The target was the 10 kDa chaperonin from Rhodospirillales.

Target sequence: MAIAERVIFQPYVEAKRGGGVKPGLPVACRSPEDGQRRAEKAMAGGMIVGGHVVRIMADEDAGDYGEPEFLHVYGRVPEAA

Starting nanobody, numbered sequentially along its chain: EVQLVESGGGLVQPGGSLRLSCAASGFTYGVAYEHWVRQAPGKGLEWIGRILQDGLTSYAPSLKSLVTISRDNSKNTLYLQMNSLRAEDTATYYCVRQDFYPSGRRLDHWGQGTTVTVSS

The predicted pose of the binder on its target:
């Protein structure tokens, strides 16, 4: 049995002048702490306007994944319409 | 707004292989789980498998040796490779994207489907 932690940092960038945000490329992270460091660095660097760090607990052998847990949310992220 | 369009379906002989595509227009909001699901004529929905944003895949146990799910992030396209096709694989194949948001909201997006017919 292998319950695995999957951590993803999803950045968001400005779509265009006045046009909201769009996703950048997601980054697989080694840990929640790694995700936080990557997100904070990207925010400080000014290349993104927002992002979130999520954790997914997965039973990879059974193919069973829980819903993502949002660990950190930074800046501007999209909302469902 | 996300729209999903499947393609690559058609008539194929038993034992053949086929790759289906699911092109997404628009962009993802939040974290997405991407699935392939099929429905044989007169039957219920059957989950085939899914892929996470980091590339981790999971499959229905009965299909694990026959299918492969992948994606090309540069094209925002999801793929289903099917091998050793049999008549029972005849179905309409759908891609499904589940978007999750920090607010706790979820949105499910379905394509229109592409039909695969396995017949000699």
């Amino acid at each position: 049995m292998a319950i695995a932690e999957r951590v993803i940092f999803q950045p968001y960038v400005e779509a265009k002048r006045g046009g909201g945000v769009k996703p950048g490329l997601p980054v697989a992270c080694r840990s929640p702490e790694d995700g936080q460091r990557r997100a904070e660095k990207a925010m400080a660097g000014g290349m993104i306007v927002g992002g979130h760090v999520v954790r997914i607990m997965a039973d990879e052998d059974a193919g069973d994944y829980g819903e993502p847990e949002f660990l950190h949310v930074y800046g501007r992220v999209p909302e469902a319409a | 707004e996300v729209q999903l369009v499947e393609s690559g379906g058609g008539l194929v002989q038993p034992g053949g292989s086929l790759r289906l595509s699911c092109a997404a227009s628009g962009f993802t909001y939040g974290v997405a789980y991407e699935h392939w699901v099929r429905q044989a004529p007169g039957k219920g929905l059957e989950w085939i498998g899914r892929i996470l944003q980091d590339g981790l895949t999971s499959y229905a146990p009965s299909l694990k040796s026959l299918v492969t799910i992948s994606r090309d992030n540069s094209k925002n396209t999801l793929y289903l490779q099917m091998n050793s096709l049999r008549a029972e694989d005849t179905a309409t194949y759908y891609c499904v994207r589940q978007d999750f948001y920090p607010s706790g909201r979820r949105l499910d997006h379905w394509g229109q489907g592409t039909t695969v017919t396995v017949s000699s």

All structures and binding outcomes described here were computed, and none was measured.

## Round 1

Four binder replacements were made: Tyr33 to Val in CDR1, Leu56 to Tyr in CDR2, and Ser103 to Arg and Leu107 to Ile in CDR3. Tyr33 had touched target Ile56 and Pro68 and hydrogen-bonded to the Gly66 backbone. Leu56 had contacted target Arg6 and Tyr65, Ser103 had grazed target Glu79, and Leu107 had rested on target Ala80.

In predicted binding, the variant was improved, and it became the working design. Val33 met target Tyr65, while Tyr56 lay against target Ala4, Arg6 and Glu60, hydrogen-bonding to the last. Ile107 kept the contact of its predecessor, Arg103 found no steady partner, and framework Trp47 gained target Ala62 and Gly63. This round alone could not apportion the credit.

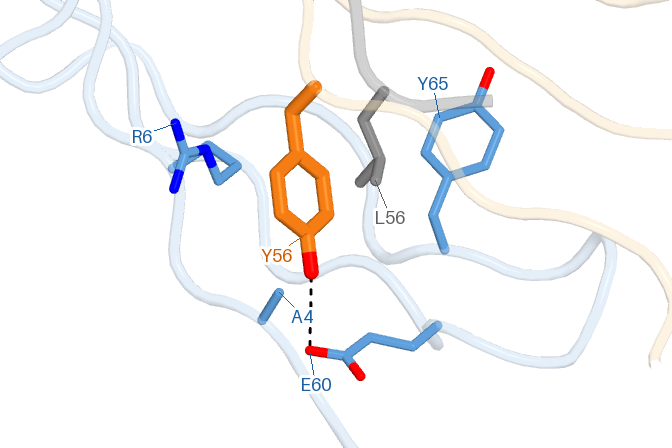
Leu56 to Tyr, with the old side chain in gray, the new one in orange, and target Ala4, Arg6, Glu60 and Tyr65 in blue. The close-ups each come from a single predicted structure, whose polar contacts are dashed; the text counts only contacts that most of the models share.

## Round 2

Binder Tyr56, which contacted target Ala4, Arg6 and Glu60, was changed to Trp. The resulting binder was predicted to engage the target about as tightly as the working design, which was retained. Trp kept those neighbors and added target Ala58 but lacked the hydrogen bond to Glu60, suggesting that a broad aromatic surface could suffice.

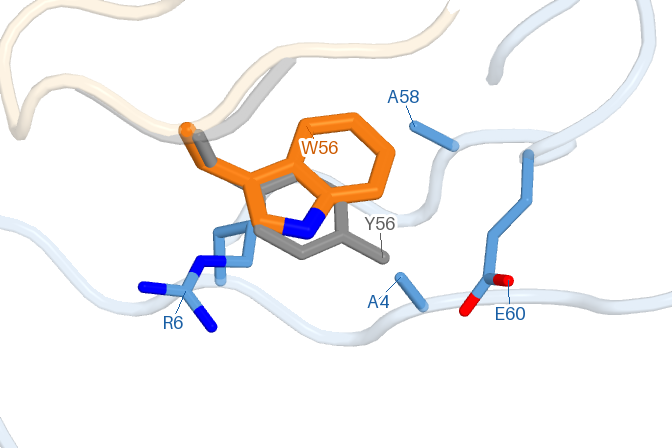
Tyr56 to Trp, with target Ala4, Arg6, Ala58 and Glu60.

## Round 3

The replacements were Leu52 to Gly and Tyr56 to Ala in CDR2, with Phe100 to Tyr and Arg103 to Glu in CDR3. The CDR2 pair had covered target Ala4, Arg6, Ile56 and Glu60. Phe100 had touched target Tyr65, Glu67, Pro68 and Phe70, and Arg103 had no regular contact.

Under these replacements, predicted binding was far worse, and they were discarded. No reliable pose emerged, though stripping two large side chains from CDR2 may have removed important packing.

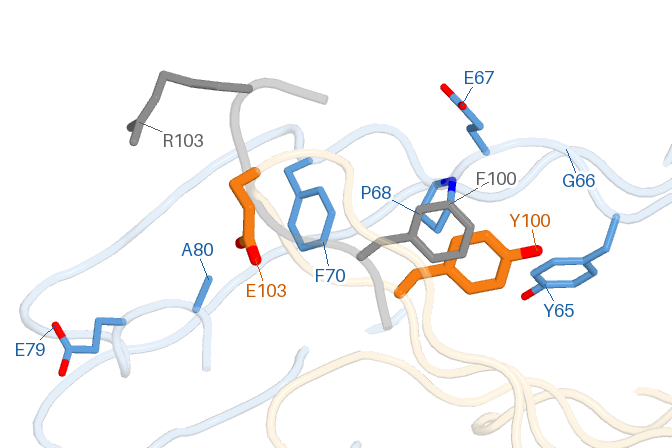
Phe100 to Tyr and Arg103 to Glu, with target residues including Tyr65, Glu67, Phe70 and Glu79.

## Round 4

This round combined Leu52 to Tyr, Asp54 to Gly, Phe100 to Tyr and Pro102 to Thr. Leu52 had touched target Arg6 and Ile56, and Asp54 had formed a salt bridge with that arginine. Phe100 had covered the target patch around Pro68, and Pro102 had met target His52 and Phe70.

The set underperformed the working design in the prediction and was dropped. The binder could not be placed with confidence, so loss of the salt bridge remained only one possible cause.

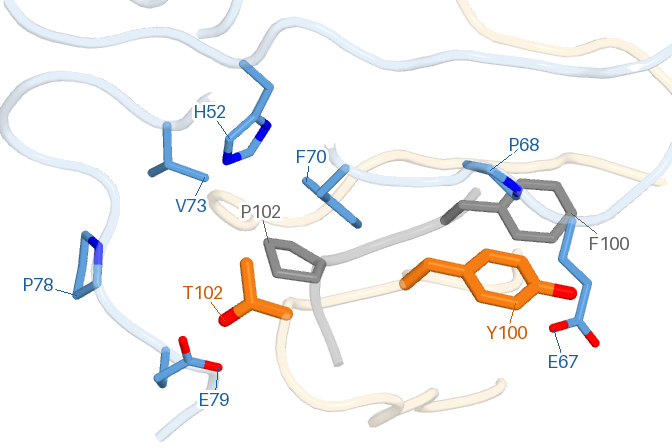
Phe100 to Tyr and Pro102 to Thr, with target residues including His52, Glu67, Pro68 and Phe70.

## Round 5

Val31 in CDR1, which rested on target Val54 and Phe70, was changed to Ile. Modelled binding to the target was improved, and the replacement was carried forward. Ile kept both contacts and also reached target Gln10, His52 and Pro68. Its extra carbon probably filled spare room on this largely nonpolar surface.

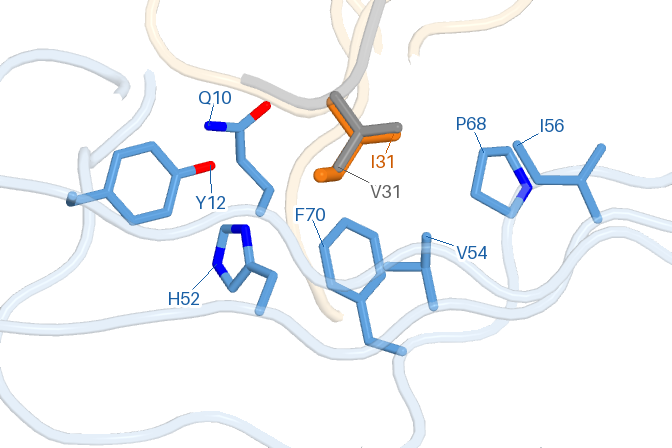
Val31 to Ile, with target residues including Gln10, His52, Val54, Pro68 and Phe70.

## Round 6

Binder Tyr56, still against target Ala4, Arg6 and Glu60, was returned to Leu. The modelled interface was plausibly less stable, so Tyr stayed. Leu lost the contact with target Ala4 and the hydrogen bond to Glu60, while binder Trp47 and Arg50 both released target Ala62. The aromatic ring may therefore have supported neighboring contacts as well as making its own.

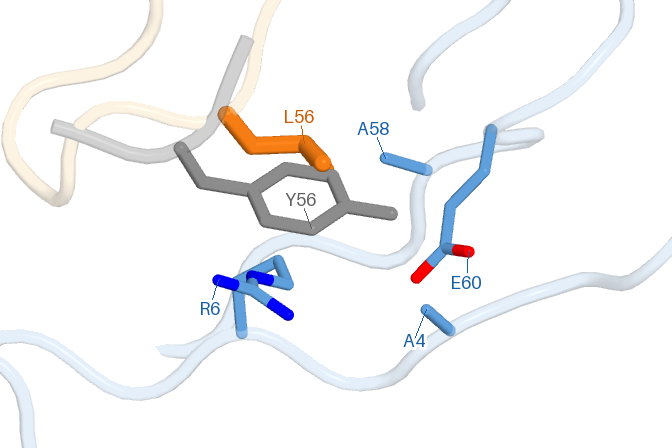
Tyr56 to Leu, with target Ala4, Arg6, Ala58 and Glu60.

## Round 7

Tyr59 in CDR2, which only brushed target Glu60 and Asp61, was changed to His. In predicted binding, the variant was essentially unchanged, and it was not adopted. His was equally peripheral, which probably explained the tolerance.

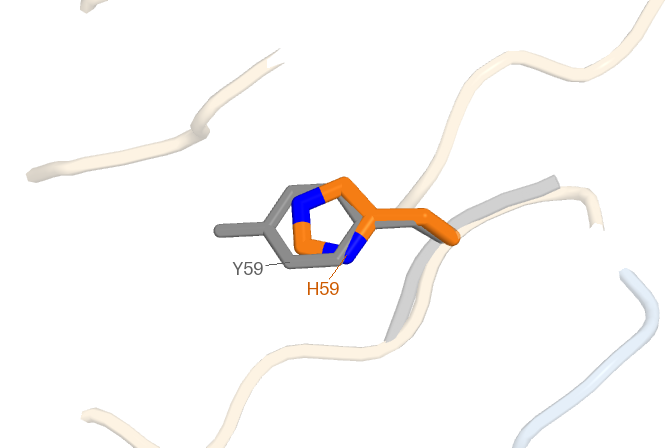
Tyr59 to His, with no target residue near enough to be drawn.

## Round 8

Gly30 to Ile in CDR1 was paired with Gln53 to Ile in CDR2. Gly30 had scarcely reached target Tyr12, whereas Gln53 had touched target Ile8 and Pro26 and hydrogen-bonded to Gln10.

The binder bearing both was expected to hold the target about as tightly as the working design, and neither was kept. Ile30 contacted target Gln10, Tyr12 and Pro23, but Ile53 retained only target Ile8. New packing may have offset the lost hydrogen bond.

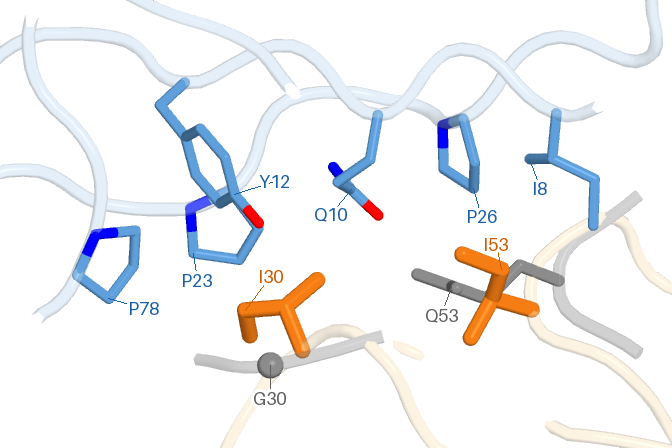
Gln53 to Ile and Gly30 to Ile, with target residues including Ile8, Gln10, Tyr12 and Pro23.

## Round 9

The replacements were Asp54 to Glu and Pro102 to Val. Asp54 had paired with target Arg6 and touched Ile8 and Ala28, while Pro102 had rested on target Phe70.

Under this pair, computed binding was largely unaffected, and the working design stood. Glu54 preserved the salt bridge and packing, as suited a conserved negative charge. Val102 added target His52 and Val73 without evident net benefit.

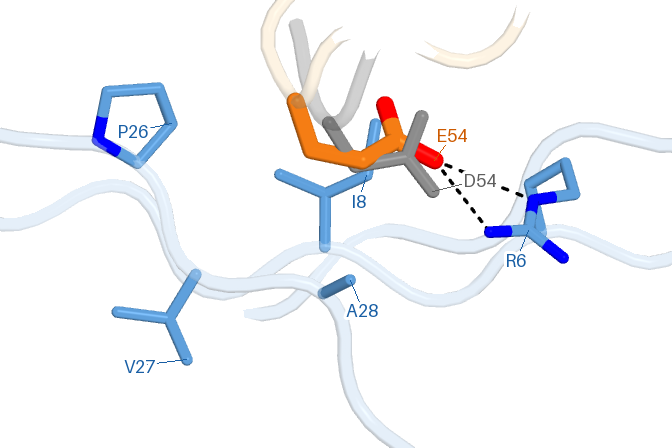
Asp54 to Glu, with target residues including Arg6, Ile8 and Ala28.

## Round 10

Binder Val33, which touched only target Tyr65, was returned to Tyr. This replacement was predicted to underperform the working design and was rejected. Tyr regained target Ile56, Pro68 and the hydrogen bond to the Gly66 backbone, but binder Trp47 lost target Asp61, Ala62 and Gly63. The bulky ring may have held that target loop away from the framework, outweighing its local gains.

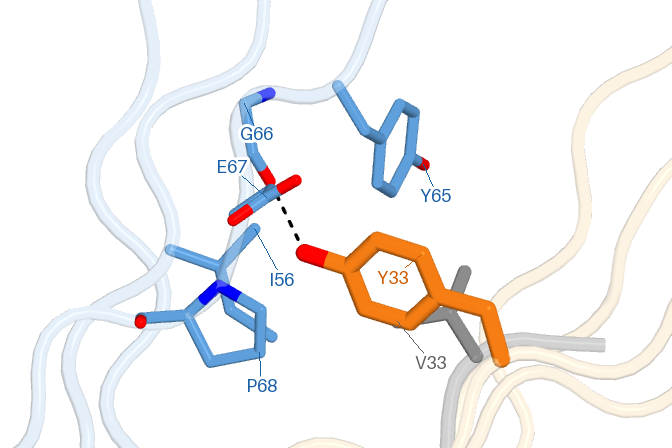
Val33 to Tyr, with target Ile56, Tyr65, Gly66, Glu67 and Pro68.

## Round 11

Thr57 to Ile in CDR2 accompanied Phe100 to Trp. Thr57 had made no lasting contact, while Phe100 had lain against target Tyr65, Glu67, Pro68 and Phe70.

Predicted binding to the target was improved, and both replacements entered the working design. Trp100 kept all four partners and hydrogen-bonded to target Tyr65, which binder His35 and Gln98 now also leaned against. The larger ring, with its NH donor, was the likelier contributor because Ile57 had no steady contact, but the two were not tested separately.

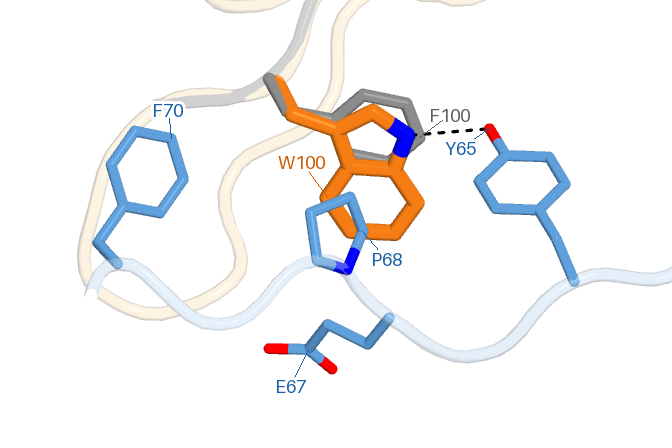
Phe100 to Trp, with target Tyr65, Glu67, Pro68 and Phe70.

## Round 12

Tyr29 to Ser in CDR1 was combined with Tyr56 to Leu. Tyr29 had touched target Pro23 and Pro78 and made a backbone hydrogen bond to Tyr12. Tyr56 had contacted target Ala4 and Arg6 and hydrogen-bonded to Glu60.

The computed interface was plausibly far less stable, and both tyrosines were retained. Ser29 hardly reached the prolines, and both hydrogen bonds disappeared. The drop exceeded that for Leu56 alone in an earlier design, suggesting that ring packing against the prolines also mattered.

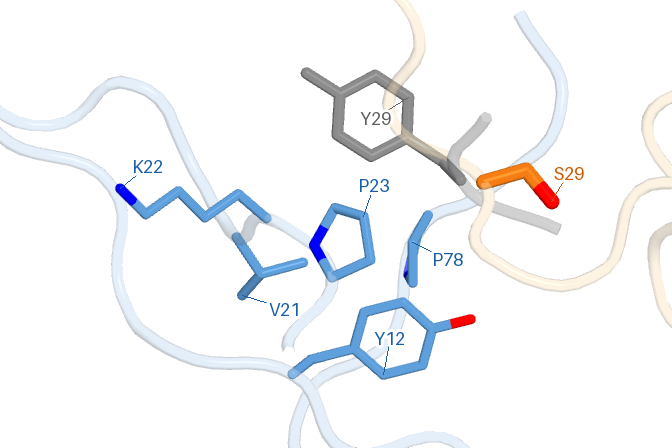
Tyr29 to Ser, with target residues including Tyr12, Pro23 and Pro78.

## Round 13

Gln53 to Tyr was made alongside Pro102 to Phe, Gly104 to Lys and Arg105 to Trp in CDR3. Gln53 had hydrogen-bonded to target Gln10, Pro102 had touched target Phe70, and Gly104 had skimmed target Glu67. Arg105 had formed a salt bridge with target Glu79 and a hydrogen bond to the Ala80 backbone.

In predicted binding, the variant was severely impaired, and it was set aside. Crowding by larger side chains or loss of polar contacts could have been responsible, but there was no dependable pose to distinguish them.

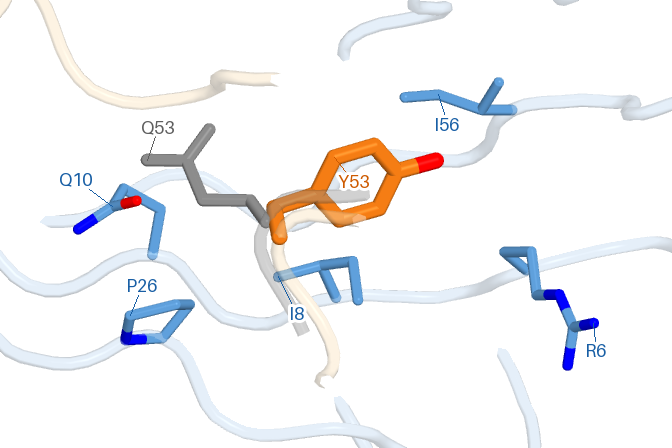
Gln53 to Tyr, with target residues including Ile8, Gln10 and Pro26.

## Round 14

Arg50 in CDR2, which hydrogen-bonded to the backbone of target Asp59, Ala62 and Gly63, was changed to Asn. This binder was predicted to engage the target far less tightly than the working design, so Arg remained. Asn touched target Tyr65 but made none of those bonds. It probably lacked the reach and multiple donors with which arginine secured the loop.

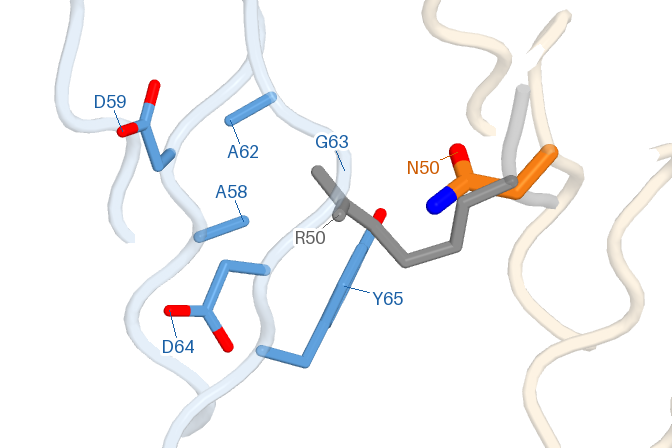
Arg50 to Asn, with target residues including Asp59, Ala62, Gly63 and Tyr65.

## Round 15

Tyr56 to Arg was paired with Tyr101 to Phe in CDR3. Tyr56 had engaged target Ala4, Arg6 and Glu60, and Tyr101 had touched target Glu79 and Ala80.

Under these replacements, modelled binding was worse, and neither was kept. Arg56 hydrogen-bonded to the backbone of target Val7 but sat close to target Arg6, which lost its salt bridge with binder Asp54. Charge repulsion was a likely cause, although Phe101 also lost target Glu79.

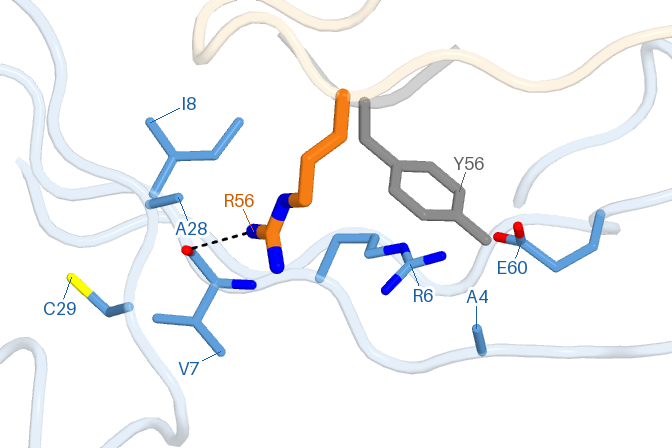
Tyr56 to Arg, with target residues including Arg6, Val7, Ala28 and Glu60.

## Round 16

Binder Trp100, which hydrogen-bonded to target Tyr65 and also covered Glu67, Pro68 and Phe70, was changed to Tyr. In the prediction, the variant fell short of the working design and was dropped. Tyr kept the same partners and a hydrogen bond, so the contacts did not explain the difference. The broader indole may simply have fitted better.

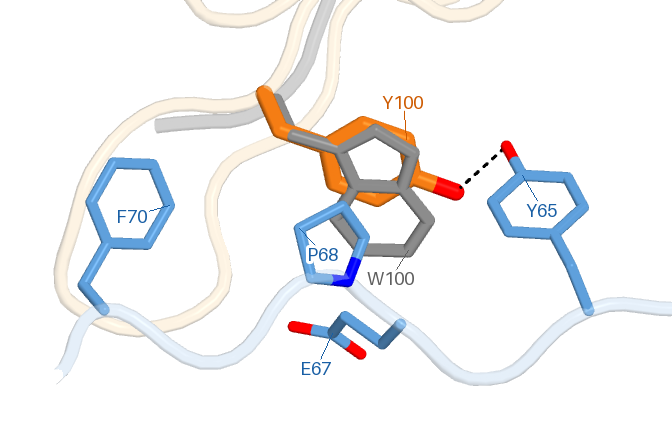
Trp100 to Tyr, with target Tyr65, Glu67, Pro68 and Phe70.

## Round 17

Binder Tyr59, marginally in contact with target Glu60 and Asp61, was changed to Arg. Predicted binding to the target was roughly preserved, and the working design was left as it was. Arg remained at the fringe, and a new salt bridge between binder Lys64 and target Asp61 brought no clear advantage.

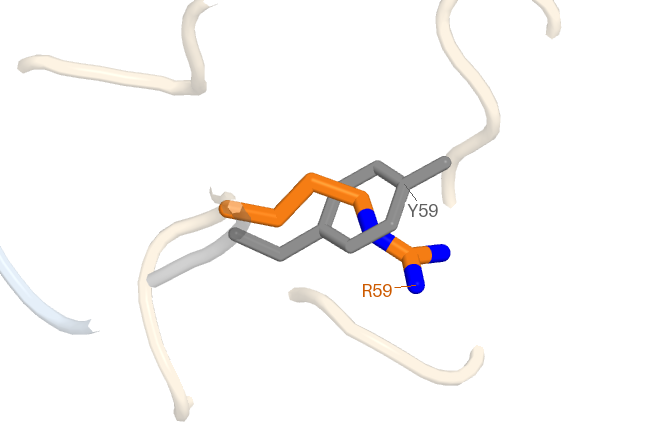
Tyr59 to Arg, with no target residue close enough to appear.

## Final design and target preferences

The best design emerged from round 11 and was predicted to bind far better than the starting nanobody, with a confidently modelled interface. It carried Val31 to Ile, Tyr33 to Val, Leu56 to Tyr, Thr57 to Ile, Phe100 to Trp, Ser103 to Arg and Leu107 to Ile.

Final sequence: EVQLVESGGGLVQPGGSLRLSCAASGFTYGIAVEHWVRQAPGKGLEWIGRILQDGYISYAPSLKSLVTISRDNSKNTLYLQMNSLRAEDTATYYCVRQDWYPRGRRIDHWGQGTTVTVSS

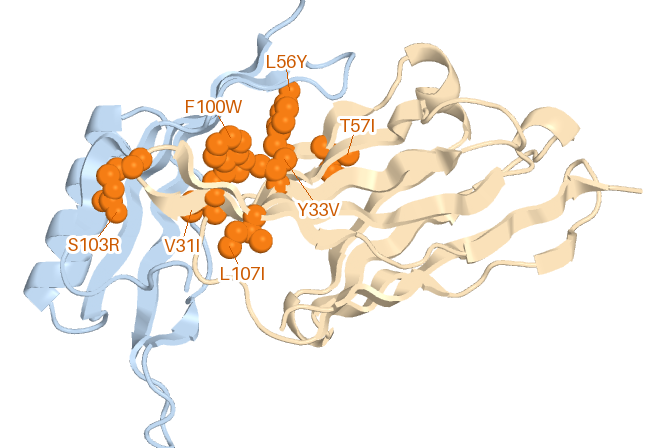
The final complex, with the target in pale blue, the binder in pale orange, and side chains that differ from the start as orange spheres.

In CDR2, the predictions favored Arg50 to hold the backbone of the target loop around Ala62, and Tyr or Trp at binder position 56 beside target Ala4, Arg6 and Glu60. Elsewhere they favored Ile31 against target Val54 and Phe70, a compact Val33 beside target Tyr65, and Trp100 over the target patch from Tyr65 to Phe70. Combined replacements gave weaker support for an aromatic residue at binder position 29, an acid at 54 facing target Arg6, and Arg105 facing target Glu79. Binder position 59 tolerated both alternatives tried.

The predictions disfavored Asn at binder position 50, Leu at 56, and Tyr at 33 or 100. Less directly, they argued against placing a positive charge beside target Arg6 and against shrinking or enlarging several interface side chains at once.